Target, the transcriptional regulator MraZ from Chloroflexota: MLMVGNYVHNLDAKGRLTLPARFREPLASGVVITKGIGEYLDLYPIAAFEALSQRMREKVPWAERDLLRYFFAYAISDVPDRQGRILVPQMLREHAHLTLEGEVLIAGVQDHLEIWNPKLWTSRMDNITLAMLEEKIRQYSI

Starting nanobody, numbered sequentially along the chain: QVQLQESGGGLVQAGGSLRLSCAASGSRYIIVVMGWYRQAPGKQREFVAISILSTTDYAGSVKGRFTISRDNAKNTVYLQMNSLEPEDTAVYYCNVLFLGTYYWGQGTQVTVSA

Predicted complex (target, then binder):
């Protein structure tokens, strides 16, 4: 299933995040949450994470995987509850600047979700100029 | 705080088998990265096997003889060791990487007699 679109939800007082209803089925058997390569979190369906992990095993020797330790060292796995909620541990909330009872932007990026502080998302998007976008579209022949 | 409890070590004749177990407690999450290391007397601790959920990998010296597996509901990792050789004699350590911290078991002795 393609995971697309942006959704604004809240963390509750315990740090639980309600996942968008349209993604409940593909996420029902479990998720992996890890640090993004920026101040956001990645959230994968189990199958997508295992596919990614297998590709890393095939392409990157274990002895040379220091760059990937950032990704694996902070990964947790859990199963969403009956209300489609997942508890985000404090260390990951701090990495992405997520506040209890605060808004969270959930962005679909094809095979997984990104979890953002909405202010940081807006700042990231505001730094993309039309000139930069046109150049990338030309570069990739889109 | 994750705590690790190892079991299954012992004395076995060459060609024999042993199964090590390591139960992790103290996490409500499924631990994504679990593995095994070993240390022979006078040598450095060396990698044996790792499990990243269902993705596994092995040191070359044990590939084909050792199998890592896990039970996610119990946060428990196993090491099935077959066709044991005297060179496999070592203290075997369970290892978990969780939220940026390495956790180690106290080790279990495996001794393979010729």

No affinity measurements underlie what follows; structures and outcomes alike are predictions.

## Step 1: R28Y and A59P

Once R28Y and A59P were introduced, the predicted interaction with the target strengthened. In CDR1, R28 had formed a salt bridge with target D78 and rested against target L87. Tyrosine replaced the bridge with a hydrogen bond and packed against both residues. In CDR2, proline reached target loop residue W62, where alanine had made no lasting contact, and binder framework residue F47 joined it there. Added nonpolar contact may explain the gain, though neither change was tested alone. This design became the reference, the running best on which subsequent changes were made.

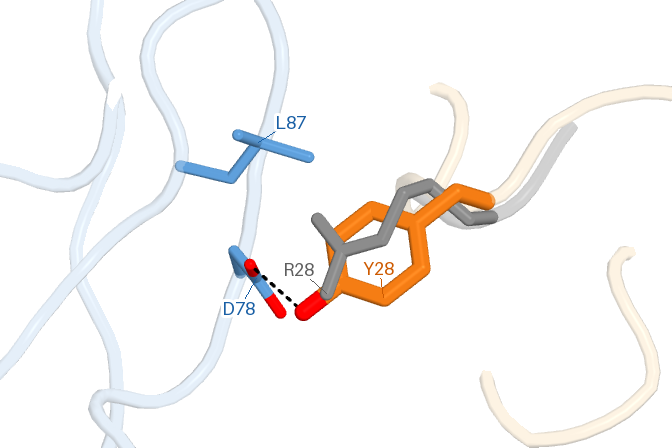
R28Y beside target D78 and L87, with the old side chain gray, the new one orange and target residues blue. In every panel, a dashed line is a polar contact in that particular model; the text follows the consensus of the predictions, so the two can differ.

## Step 2: I30L and S54H

The computed effect of I30L with S54H on binding was strongly unfavorable. Leucine in CDR1 kept isoleucine's packing and backbone hydrogen bond with target strand residue S77. Histidine in CDR2 hydrogen-bonded to target E50, as serine had, and also packed against it, along with binder L53. These contacts did not explain so large a drop. The reference stood.

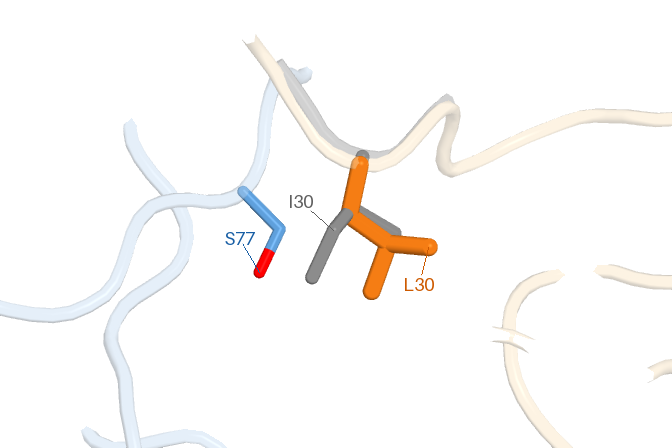
I30L next to target S77.

## Step 3: Y102L

Engineered into the reference, Y102L tightened predicted binding. The CDR3 tyrosine had only grazed target R69, and leucine had no persistent target contact, so direct contacts offered no clear reason for the improvement. Y102L was carried forward.

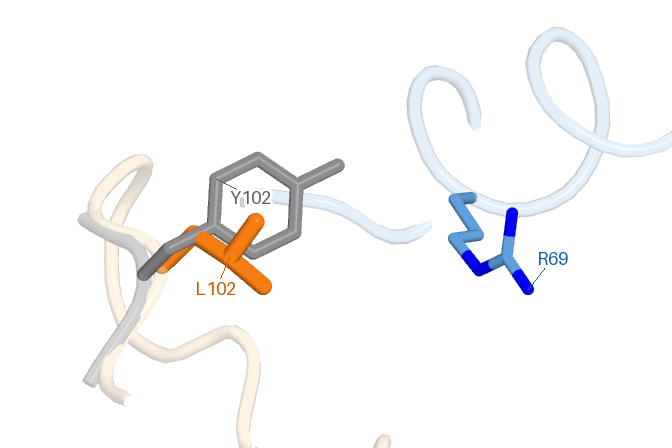
Y102L shown with target R69.

## Step 4: Y29W and S54Y

With Y29W and S54Y in place, the binder was expected to bind better. In CDR1, tryptophan covered the same target residues as tyrosine (I76, D78, L87 and P89) and kept the hydrogen bond to the L87 backbone. In CDR2, S54 had hydrogen-bonded to target E50; tyrosine bonded to it through the backbone and laid its ring against target helix residues I46 and E50. Binder L97 also met target Y70. The larger side chains probably buried more surface, but their contributions could not be separated. Both entered the reference.

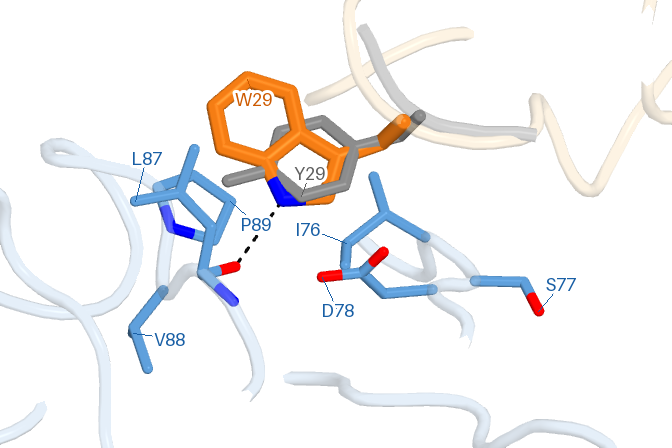
Y29W among target I76, D78, L87 and P89.

## Step 5: V33Y and L99M

Predicted affinity for the variant with V33Y and L99M went down. Position 33 in CDR1 exchanged packing against target F72 for packing and a hydrogen bond with target R69. In CDR3, methionine retained leucine's backbone bond to target A73 and its contacts with target I76, P89 and M91, while adding Y74. Binder I50 lost target R69, and binder L97 lost target Y70. The bulky tyrosine may have disturbed its neighbors, although methionine could have contributed. Neither change was kept.

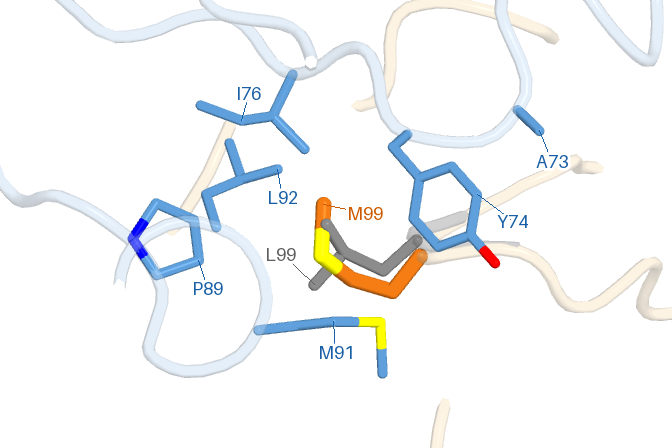
L99M with target A73, Y74, I76, P89 and M91.

## Step 6: F98Y

After F98Y was introduced, the modelled interaction remained about as strong. Either ring at this CDR3 position lay against target I76, and the added hydroxyl found no target partner. The reference retained F98.

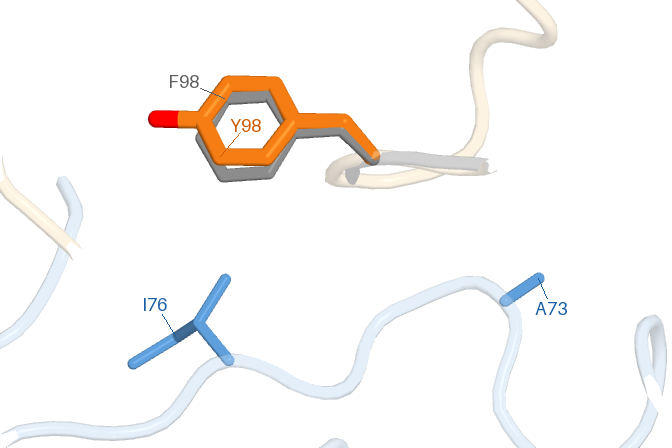
F98Y near target A73 and I76.

## Step 7: T55S and P59A

T55S and the reversion P59A together had an unfavorable effect on predicted binding. In CDR2, T55 had hydrogen-bonded to target S53 and fitted against S53, Q54 and R57 on the target helix. Serine bonded to target E50 instead, while alanine gave up proline's contact with target W62. Binder V32, I52 and L97 also lost touch with target S77, L68 and Y70, respectively. Reduced packing from the two smaller side chains was a likely cause. The reference was unchanged.

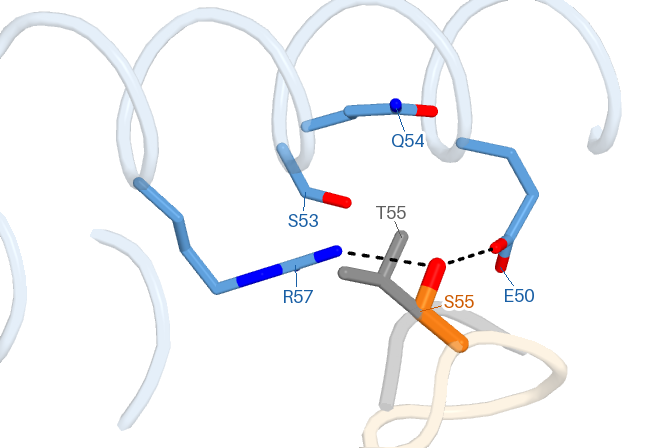
T55S alongside target E50, S53, Q54 and R57.

## Step 8: Y28D and V32I

Built into the reference, the CDR1 changes Y28D and V32I loosened modelled binding. Aspartate lost tyrosine's hydrogen bond and packing with target D78 and only brushed target L87; its negative charge may also have been repelled by D78. Isoleucine kept valine's contacts with target F49, A75, I76 and S77 and reached the target's own V32, while binder Y54 came away from target I46. Either change could have been responsible, and both were dropped.

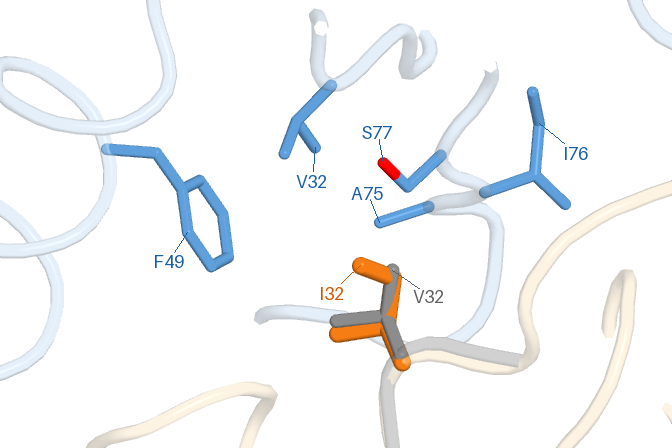
Binder V32I surrounded by target V32, F49, A75, I76 and S77.

## Step 9: W29M and F98Q

Carrying W29M and F98Q, the binder was predicted to bind far worse. Methionine touched the same target patch as tryptophan but, lacking the ring NH, made no hydrogen bond to the target L87 backbone. Glutamine merely skimmed target A73, A75 and I76, whereas phenylalanine had packed against I76. Binder Y28 also lost its hold on target D78. New contacts from binder Y37 to target R69 and binder L53 to target I46 apparently did not compensate. The reference stood.

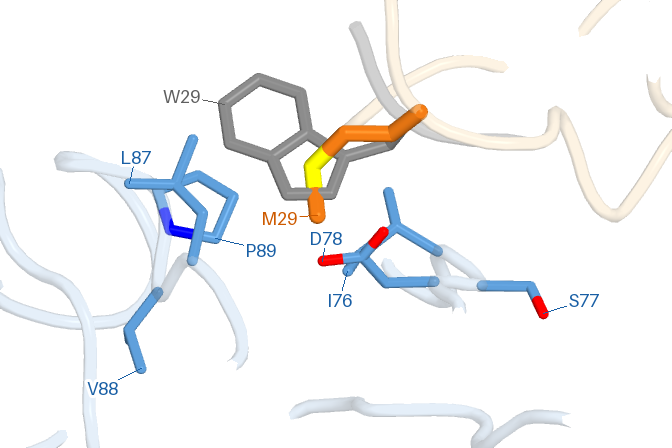
W29M facing target I76, D78, L87 and P89.

## Step 10: Y54F

Predicted affinity for the Y54F variant stayed about the same. Phenylalanine preserved the packing against target I46 and E50 and the backbone bond to E50, and binder Y37 gained packing with target R69. The tyrosine hydroxyl therefore seemed dispensable, but the reference kept Y54.

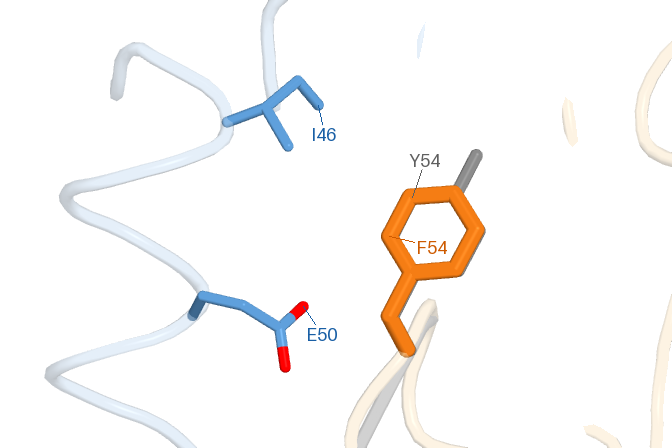
Y54F against target I46 and E50.

## Step 11: L53R and T55V

Once L53R and T55V were introduced into CDR2, the computed interaction weakened sharply. Arginine kept leucine's contact with target F49, added target I46 and S77, and hydrogen-bonded to S77. Valine still lay along the target helix, touching E50 in place of Q54, but could not make threonine's hydrogen bond to target S53. A charge in a largely nonpolar site, the missing hydroxyl, or both may have outweighed the new contacts. Neither change was retained.

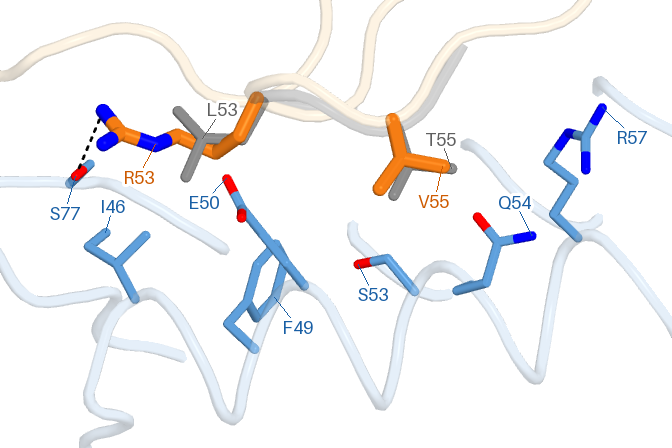
L53R and T55V with target I46, F49, E50, S53, R57 and S77.

## Step 12: F98K

The predicted effect of F98K on binding was roughly neutral. Lysine made only glancing contact with target A73 and I76, so the packing of phenylalanine against I76 appeared to matter little. This pointed toward W29M as the larger liability in step 9, although lysine and glutamine need not behave alike. F98 stayed in the reference.

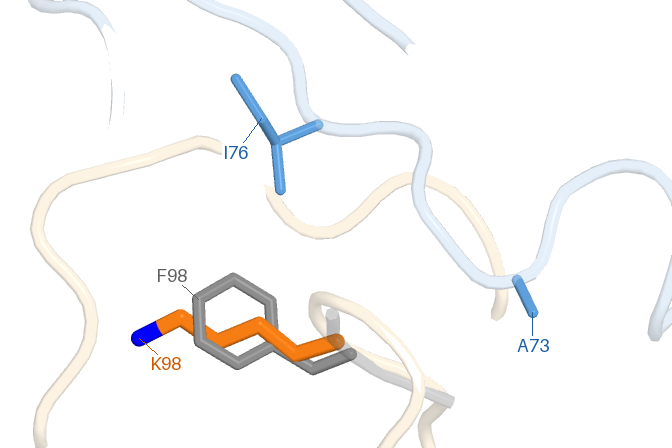
F98K beside target A73 and I76.

## Step 13: I30D and V32I

Engineered into the reference, I30D and V32I greatly loosened predicted binding. Aspartate maintained the backbone bond and packing with target S77. As in step 8, binder I32 reached target V32 and binder Y54 lost target I46. Both designs that replaced I30 fared far worse despite keeping its contacts, perhaps because a β-branched side chain helps shape this stretch for pairing with the target strand. Each carried a second change, however, so this remained an inference. The reference was unchanged.

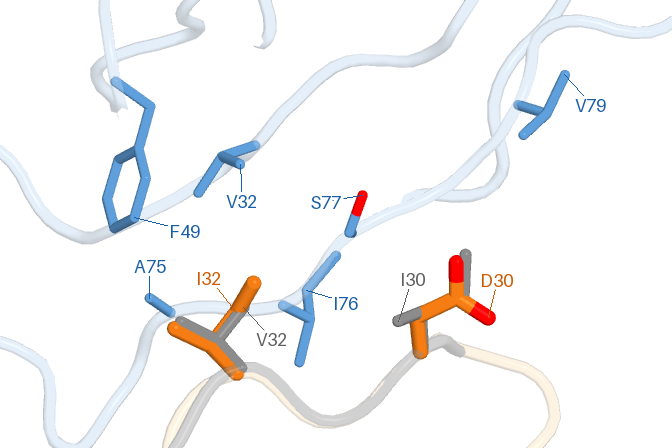
Binder I30D and V32I with target V32, F49, A75, I76, S77 and V79.

## Step 14: Y28G and Y54G

With Y28G and Y54G in place, the binder was expected to bind worse. G28 lost the contacts with target D78 and L87. G54 kept the backbone bond to target E50 but no longer packed against it or target I46, and binder T56 lost its backbone bond to target R57. Removing both rings probably cost buried surface and made the loops more flexible. Both changes were discarded.

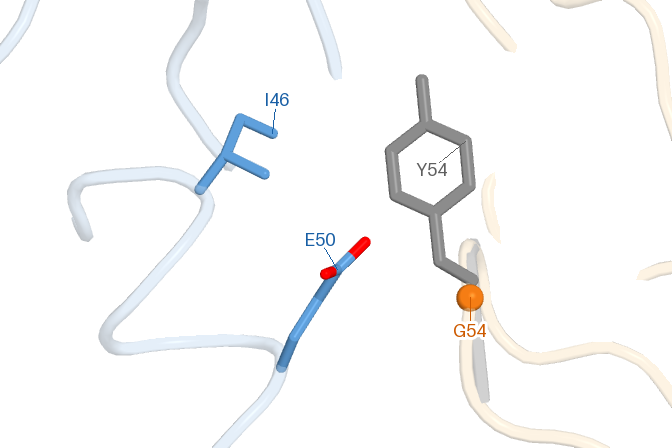
Y54G opposite target I46 and E50.

## Step 15: T56E and L99W

Predicted affinity for the variant with T56E and L99W fell steeply. Glutamate in CDR2 lost threonine's backbone bond to target R57, although binder D57 gained a salt bridge to that arginine. Tryptophan kept the backbone bond to target A73 and the packing with target P89 and M91, but lost I76. Binder V32, V33 and L97 separated from target S77, F72 and Y70, respectively. The large ring may have shifted the binder, but its effect was not isolated. Neither change was kept.

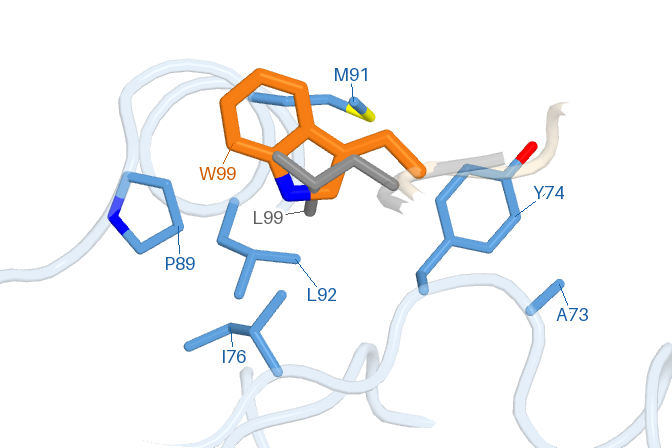
L99W among target A73, Y74, I76, P89 and M91.

## Final design

The best design was the reference from step 4, carrying R28Y, Y29W, S54Y, A59P and Y102L. Its predicted binding was far better than that of the starting nanobody, and its interface was modelled with confidence.

Final sequence: QVQLQESGGGLVQAGGSLRLSCAASGSYWIIVVMGWYRQAPGKQREFVAISILYTTDYPGSVKGRFTISRDNAKNTVYLQMNSLEPEDTAVYYCNVLFLGTLYWGQGTQVTVSA

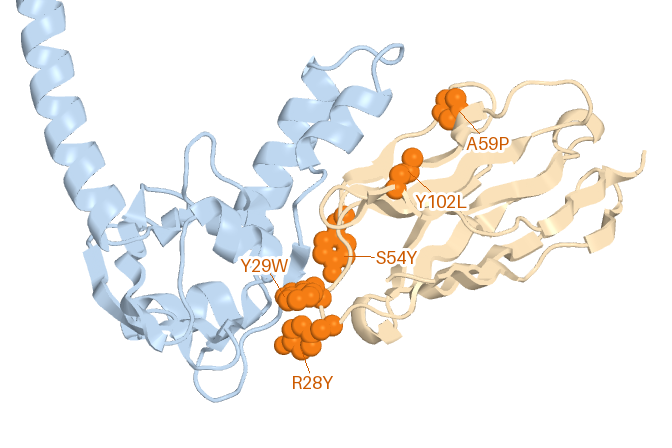
The final complex, with the target pale blue, the binder pale orange and side chains that differ from the start as orange spheres.

## What the predictions favored

Along the target's strands, the predictions favored aromatic hydrogen-bond donors in CDR1: Y28 at target D78, and W29 over target I76, L87 and P89. Backbone hydrogen bonds joined binder I30 to target S77, and binder L99 and G100 to target A73. Aliphatic side chains suited binder positions 30, 32, 33, 53 and 99, although their replacements were tested only in pairs.

On the helical side, the favored CDR2 had tyrosine or phenylalanine at 54 against target I46 and E50, and threonine at 55 to supply both packing and a hydrogen bond to target S53. Proline at 59 reached target W62. In CDR3, position 98 tolerated tyrosine or lysine, and leucine was preferred to tyrosine at 102.

The predictions disfavored designs with aspartate at binder 28 or 30, arginine at 53 or glutamate at 56, those without the rings at 28, 29 or 54, and those with bulky aromatics at 33 or 99. Extra contacts alone did not reliably improve predicted binding, especially when existing packing or hydrogen bonds were lost.